The target is an acetyltransferase from Enterobacteriaceae.

Target sequence: MPELRDTGVRNVVCGENVVIYQPANLYDCQLGDNVFVGPFVEIQGNTRIGANSKIQSHTFICEYVTIGQRCFIGHGVMFANDLFREGKPNADRAS

Starting antibody Fv, with heavy chain (HC) and light chain (LC) each numbered sequentially: VH: DVHLQESGPGLVKPSQSLSLTCYVTGYSITSNKQWTWIRQFPGNKLEWMGYITYDGRTTYNPSLKNRISITRDTSKNQFFLKLNSVTAEDTASYYCAATNTVSTARLLYWGQGTTLTVSS VL: QIVLTQSPAIMSASPGEKVTLTCSASSTIFSSFLYWYQQKPGSSPKLWIYSTSKLASGVPARFSGSGSGTSYSLTISSLEAEDGASYFCHQVDQNPYTFGGGTKLEIK

Structure prediction before any mutation:
Amino acid sequence: MPELRDTGVRNVVCGENVVIYQPANLYDCQLGDNVFVGPFVEIQGNTRIGANSKIQSHTFICEYVTIGQRCFIGHGVMFANDLFREGKPNADRAS
Amino acid sequence: DVHLQESGPGLVKPSQSLSLTCYVTGYSITSNKQWTWIRQFPGNKLEWMGYITYDGRTTYNPSLKNRISITRDTSKNQFFLKLNSVTAEDTASYYCAATNTVSTARLLYWGQGTTLTVSS
Amino acid sequence: QIVLTQSPAIMSASPGEKVTLTCSASSTIFSSFLYWYQQKPGSSPKLWIYSTSKLASGVPARFSGSGSGTSYSLTISSLEAEDGASYFCHQVDQNPYTFGGGTKLEIK
Repeated sequence: MPELRDTGVRNVVCGENVVIYQPANLYDCQLGDNVFVGPFVEIQGNTRIGANSKIQSHTFICEYVTIGQRCFIGHGVMFANDLFREGKPNADRAS
Repeated sequence: DVHLQESGPGLVKPSQSLSLTCYVTGYSITSNKQWTWIRQFPGNKLEWMGYITYDGRTTYNPSLKNRISITRDTSKNQFFLKLNSVTAEDTASYYCAATNTVSTARLLYWGQGTTLTVSS
Repeated sequence: QIVLTQSPAIMSASPGEKVTLTCSASSTIFSSFLYWYQQKPGSSPKLWIYSTSKLASGVPARFSGSGSGTSYSLTISSLEAEDGASYFCHQVDQNPYTFGGGTKLEIK
């Protein structure tokens, strides 16, 4: 029998008016004010999401990634941890 | 309302461990908060030491990670600070504090603080 | 570690004056995670401003906060005698969470 472990929201520090739709797997991350997280999102540890950003469903954000402010991340986007290159598919730059 | 009160020995010798207790009333420590230790040095510099969450997970200031332990006793509604191998630089007023929820880092509730002196 | 610098350490002003306290960060932080605490002698710190500009419960409207990136400020539009205290900026953007060294505001 495989060991089954639950996903969820743990050790997430949020600003004001943050919305996270379940199911989701977020841990050890910082979410700025008014951040929206759609369902089926995974955000790994040591990540930071700036205020007013929207993370649409099925997006994956690897550890140590920073998303700026006022970014719209479309559905199914994957941010890999790439210390040798900059991964920034659909994000808008914070003003 | 959440009330926090620190208790400790007041004086500890160098190289020993300090141990502090935070007595919590008005709210369960298994509830949705970050249960935090802060210290304030002579000269008023504040240092965030770390916290234990409602589910028992800890997060520590990396500068202290080899010496610090934050634990709890849910049956007594208390949480604890242990700091090993103390020196005179650990002399400070120690506060326990709590956030409003586990998902915020705003420290809304503070104890009155207890002074701990490290001296021979 | 993010270093928060508050200078000067002591500032004096008279009732009715506009006062601005500054906090400079060693690297960019998100404004959602910059707070201010007020501390009076003999008392523990109290949350005063959070998310850069939002007033904690019970804080008079003469207080305001602003800033972004590495530069933040707390402003008192018309100083009152009760505002004499030490004010600390605090960041919770990155571990370790850090405090500024504080500015002691003295009322003349």

All structures and binding outcomes described here come from computation rather than measurement.

With HC T59Q in place in the first trial, predicted binding stays about level. Thr59, in CDR-H2, only grazes the target's Asn11, and the longer glutamine finds no lasting partner. Little appears to be lost or gained, and the starting design remains the running best.

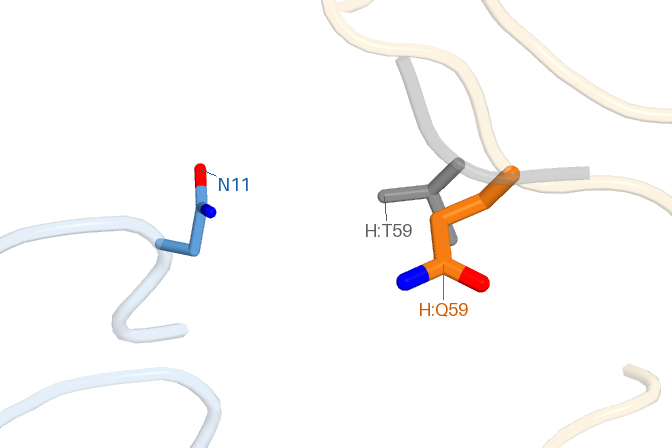
HC T59Q beside the target's Asn11, with the old side chain gray, the new one orange and target residues blue. Each close-up shows one of several predicted models, with close polar atoms joined by dashes; a bond that most other predictions lack is treated as absent in the text.

When LC S51F is introduced, the modelled complex is far weaker. Ser51, in CDR-L2, hydrogen-bonds to the target's Asp33, whereas the variant cannot be placed on the target with confidence. Phenylalanine has no hydroxyl to offer the carboxylate, and its ring is probably too large for a site that suits serine.

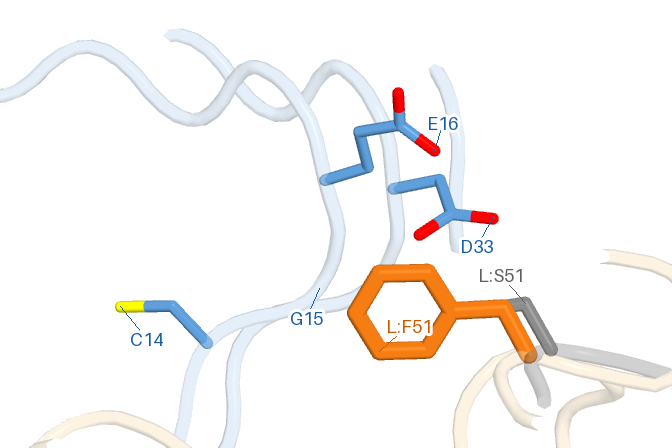
LC S51F with the target's Cys14, Gly15, Glu16 and Asp33.

Following LC K54Y/Y97S, the complex shows impaired predicted binding. In CDR-L2, Tyr54 rests against the target's Glu16 as lysine did, but without a complementary charge. In CDR-L3, serine gives up the light touch of Tyr97 on the target's Val13 and Gln30. LC Asp93 gains a backbone hydrogen bond to Gln30, but LC Phe30 loses its packing on the target's Thr66 and Gln69, and LC Gln94 its packing on Arg48. Either substitution could be responsible, and neither is kept.

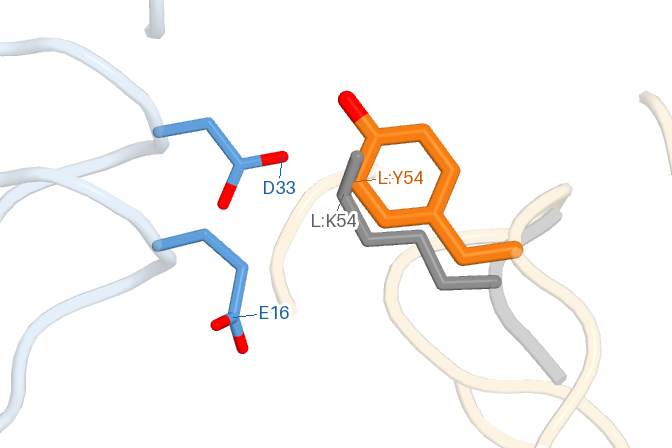
The LC K54Y substitution with the target's Glu16 and Asp33.

With HC S103N in place, the binder is predicted to outperform the running best. Ser103, in CDR-H3, makes a backbone-to-backbone hydrogen bond with Cys14, on a strand of the target. Asparagine preserves it and adds a hydrogen bond to the backbone of Val12. Its amide reaches further than the serine hydroxyl, and fastening the loop to the strand at a second point plausibly explains the gain. The substitution is carried forward.

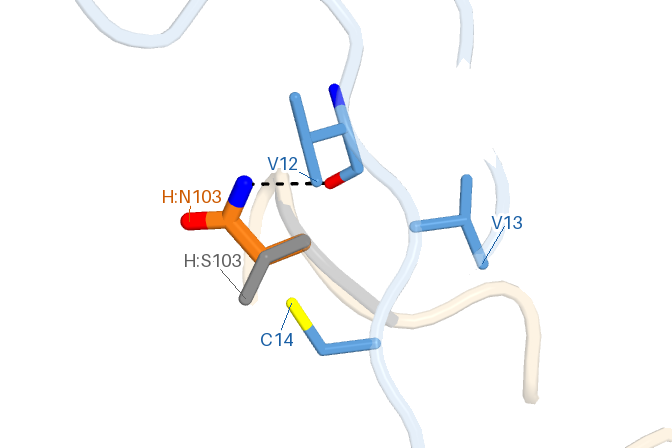
HC S103N alongside the target's Val12, Val13 and Cys14.

The LC S32D variant is thought to be less able to bind the target. Ser32, in CDR-L1, lies against the target's Gly32 and hydrogen-bonds to both the backbone and the side chain of Asp33. Aspartate keeps the backbone bond but replaces the other with a close approach of two negative charges, a likely source of repulsion. LC Ser51 also loses its bond to Asp33. At the target's Glu16, a new salt bridge from LC Lys54 comes at the expense of the HC Arg106 bridge and the LC Tyr50 packing. Serine is retained.

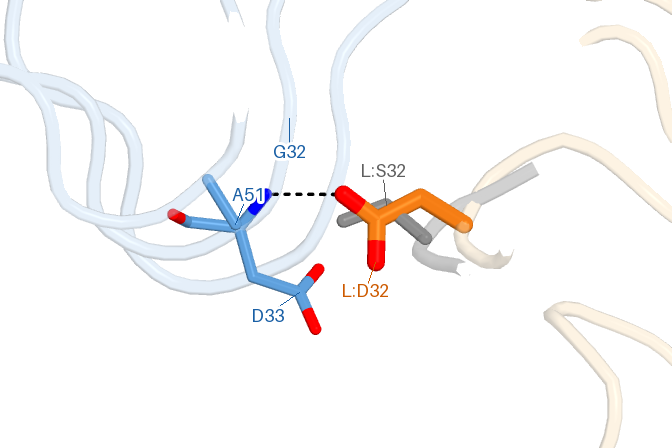
LC S32D with the target's Gly32, Asp33 and Ala51.

The LC F33M variant's modelled grip on the target is much looser than before. In the running best, this CDR-L1 phenylalanine covers the target's Cys14, Gln30, Leu31 and Gly32; with methionine, no reliable binding arrangement emerges. Hydrophobicity alone thus seems insufficient. A flat, rigid ring can lie across backbone and a glycine in a way that a flexible chain probably cannot.

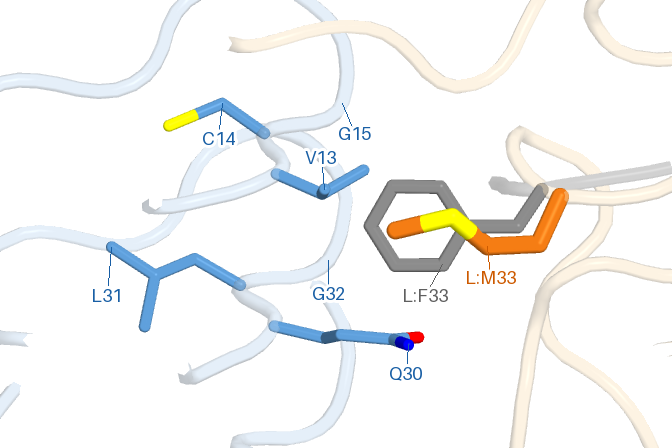
LC F33M with the target's Val13 to Gly15 and Gln30 to Gly32.

With HC R106K in place, predicted binding rises. Both residues form a salt bridge from CDR-H3 to Glu16, in a loop of the target, so the contacts do not explain the difference. Lysine's compact charged tip may simply fit more easily than the broad guanidinium group. It joins HC S103N in the running best.

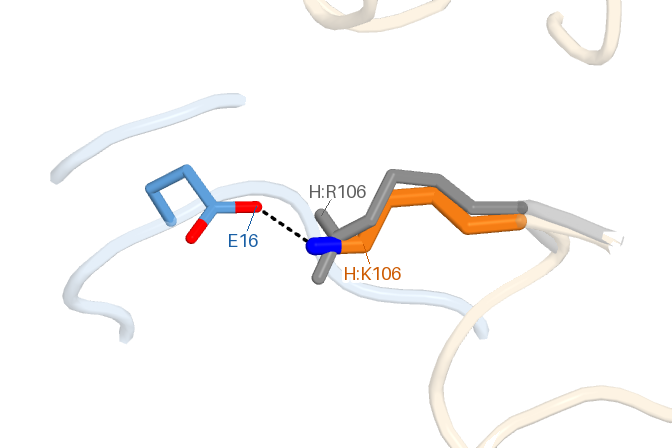
HC R106K and the target's Glu16.

When HC A105G/LC S32R is introduced, the complex is predicted to be far weaker. Ala105, in CDR-H3, had only brushed the target's Val13, while Ser32 had bonded to Asp33, and the variant has no dependable position on the target. Arginine complements Asp33 in charge but may be too long for the space, and glycine may loosen the HC loop. The two effects cannot be separated.

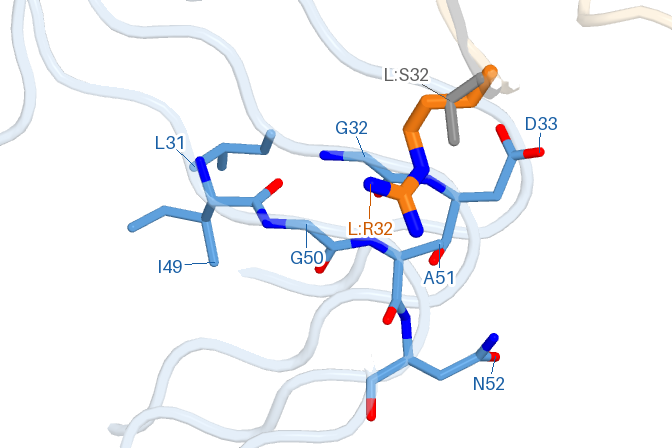
LC S32R, laid onto the earlier design's pose, with the target's Leu31 to Asp33 and Ile49 to Asn52.

Following LC Y97H, the computed complex shows impaired binding. The smaller histidine no longer keeps up the tyrosine's marginal contact with the target's Val13 and Gln30. Although LC Asp93 gains a hydrogen bond to Gln30, the backbone bond from LC Val92 to that residue disappears, as does the bond from HC Tyr51 to the target's Asn11. Tyr97, which stays, may therefore help position other binder residues despite touching the target so lightly.

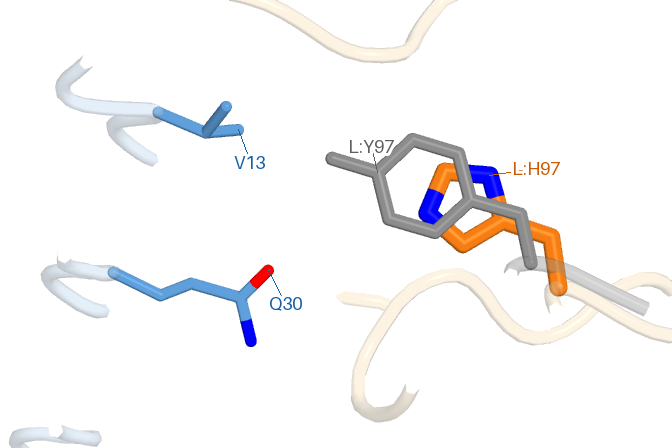
LC Y97H with the target's Val13 and Gln30.

With HC V102P/LC D93F in place, the binder is expected to underperform the running best by a wide margin. Val102, in CDR-H3, sits at the fringe of the target's Val12, and Asp93, in CDR-L3, forms a salt bridge with the target's Arg48. The variant's placement is uncertain. Phenylalanine removes the paired charge, and proline constrains the backbone next to HC Asn103, but this trial alone cannot apportion the loss.

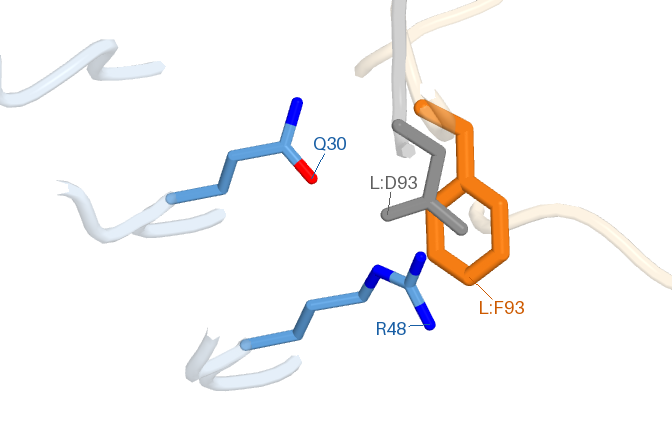
The LC D93F substitution with the target's Gln30 and Arg48.

The LC S32K/Y50R variant is thought to be much less able to bind the target. It replaces the serine bonded to the target's Asp33 and the framework tyrosine packed against Glu16, and yields no trustworthy model of the complex. Placing a positive residue near each acid looks reasonable, but charge matching evidently does not suffice. One or both long side chains may fail to fit, and the pair is discarded.

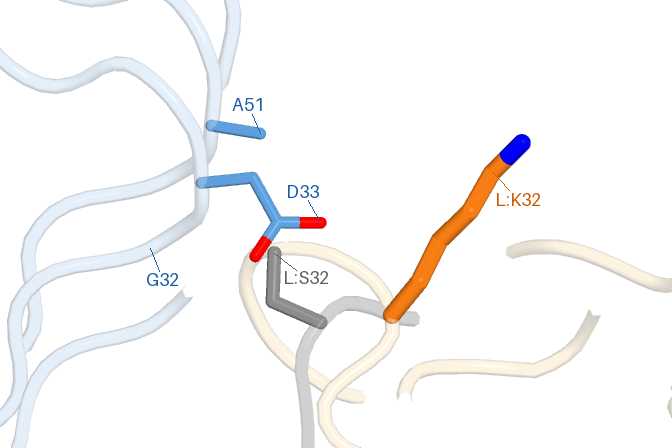
LC S32K, laid onto the earlier design's pose, with the target's Gly32, Asp33 and Ala51.

The LC S32D/D93L variant's predicted grip on the target is far looser than before. Ser32's bonds to the target's Asp33 and Asp93's bridge to Arg48 give way to a complex that cannot be modelled with any assurance. Aspartate at position 32 was already unfavorable alone, and leucine cannot pair with arginine's charge, so disturbing both sites probably compounds the damage.

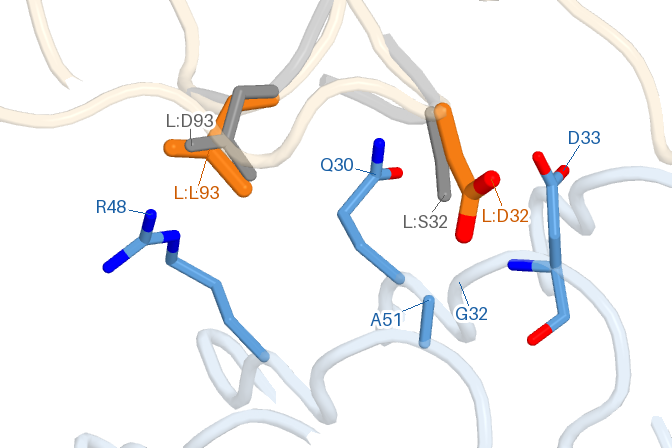
LC S32D/D93L, laid onto the earlier design's pose, with the target's Gln30, Gly32, Asp33, Arg48 and Ala51.

With LC D93N in place, predicted binding falls. Asparagine has nearly the shape of aspartate but no charge, and the salt bridge dwindles to faint contact with the target's Gln30 and Arg48. LC Gln94 also ceases to pack on Arg48, and LC Phe33 on the target's Cys14. So conservative an exchange suggests that the negative charge itself matters, and Asp93 is kept.

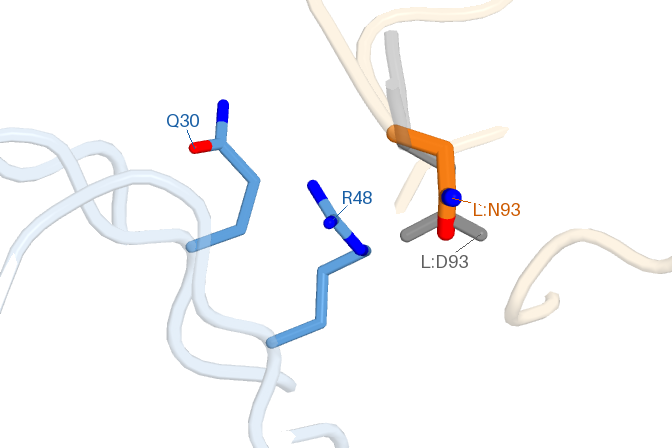
LC D93N with the target's Gln30 and Arg48.

When LC D93Y is introduced, the computed complex is much weaker. The bridge to the target's Arg48 is forfeited, and the binder finds no convincing orientation. Tyrosine can in principle hydrogen-bond to arginine or stack against it, but neither appears to replace the ion pair. The steeper decline than with asparagine may reflect an added cost in shape.

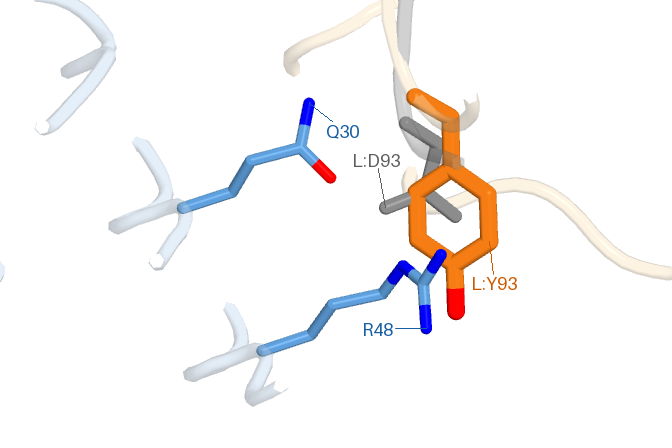
LC D93Y with the target's Gln30 and Arg48.

Following LC D93F alone, the complex shows severely impaired predicted binding. As with tyrosine, an uncharged ring replaces the partner of the target's Arg48 and leaves the binding mode unresolved. This substitution is therefore enough to account for the earlier result with HC V102P/LC D93F, and the effect of that proline remains unknown.

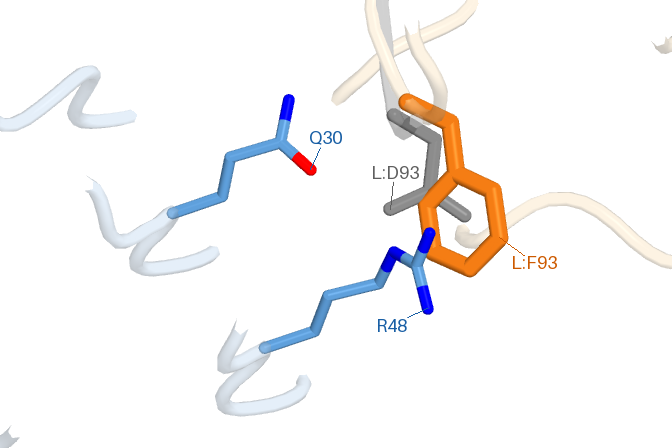
LC D93F with the target's Gln30 and Arg48.

With LC D93P in place, the binder is predicted to fall far short of the running best. Proline packs on the target's Gln30 instead of bridging to Arg48. LC Phe33 gains contact with the target's Val13, but LC Phe30 leaves Thr66, and the hydrogen bonds from LC Val92 to Gln30 and HC Tyr51 to Asn11 are lost. Besides removing the charge, proline probably reshapes CDR-L3, so aspartate again stays.

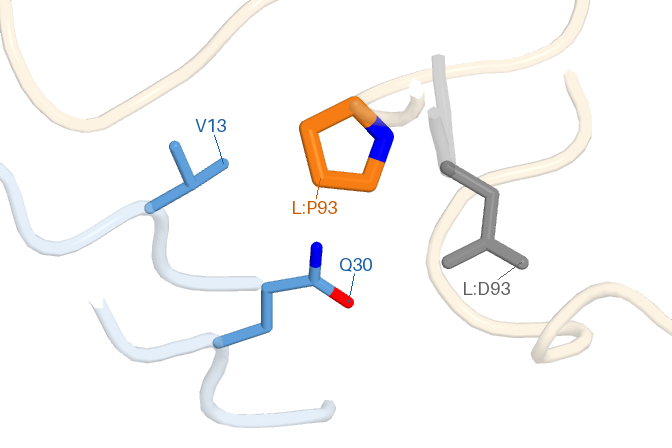
LC D93P, with the old binder laid onto the new pose, beside the target's Gln30 and Val13.

The HC R57V/LC S31G variant is thought to be better able to bind the target. Arg57, in CDR-H2, packs on the target's Arg10, and in the starting design their positive charges lay close together. Valine is neutral and packs on both Arg10 and Asn11, while HC Thr59 gains a hydrogen bond to Asn11. In CDR-L1, glycine drops the slight contact of Ser31 with the target's Gln69, and LC Phe33 loses its contact with Cys14. Relief of repulsion and closer packing are plausible explanations, but neither substitution is tested alone. Both are carried forward.

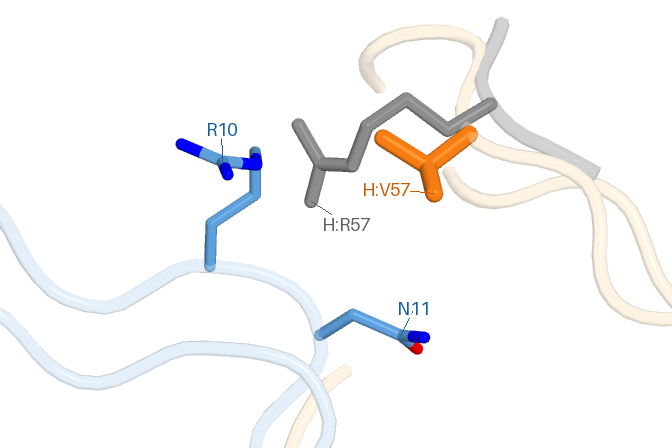
The HC R57V substitution with the target's Arg10 and Asn11.

The best design overall combines HC R57V/S103N/R106K with LC S31G. It is predicted to bind far better than the starting design, and its interface is modelled with confidence.

Final sequence: VH: DVHLQESGPGLVKPSQSLSLTCYVTGYSITSNKQWTWIRQFPGNKLEWMGYITYDGVTTYNPSLKNRISITRDTSKNQFFLKLNSVTAEDTASYYCAATNTVNTAKLLYWGQGTTLTVSS VL: QIVLTQSPAIMSASPGEKVTLTCSASSTIFGSFLYWYQQKPGSSPKLWIYSTSKLASGVPARFSGSGSGTSYSLTISSLEAEDGASYFCHQVDQNPYTFGGGTKLEIK

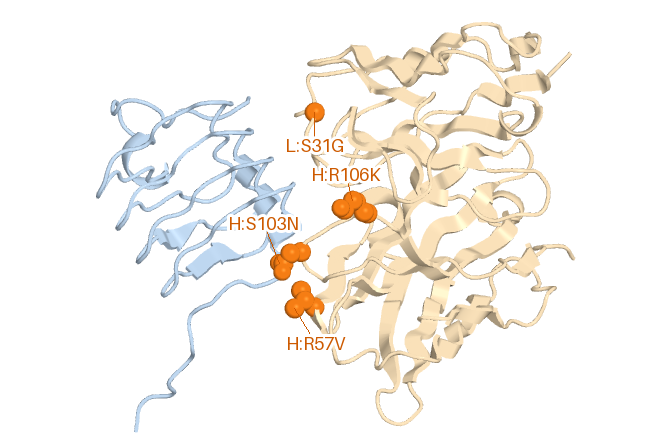
The final complex, with the target pale blue, the binder pale orange and side chains that differ from the start as orange spheres.

Against this target, the predictions favor opposite charges at two sites: aspartate at LC 93 facing Arg48, and a basic residue, preferably lysine, at HC 106 facing Glu16. The target's Asp33 is best met by small hydroxyl side chains, the serines at LC 32 and 51. LC 33 calls for a phenylalanine ring over the target's Gln30 to Gly32, and LC Phe30, never varied, covers Arg48 to Gly50, Thr66 and Gln69. Asparagine at HC 103 secures the backbone of the target's Val12 and Cys14. Near its Arg10 and Asn11, the favored design has a compact neutral residue at HC 57, with hydrogen bonds from HC Tyr51 and Thr59.

The predictions disfavor removing the charge at LC 93, crowding the target's Asp33 with an acid or a bulky ring, and exchanging LC Phe33 for a flexible chain. Long basic residues at LC 32 also fare poorly, though only tested alongside other substitutions. Even the lightly engaged LC Tyr97 appears best left in place.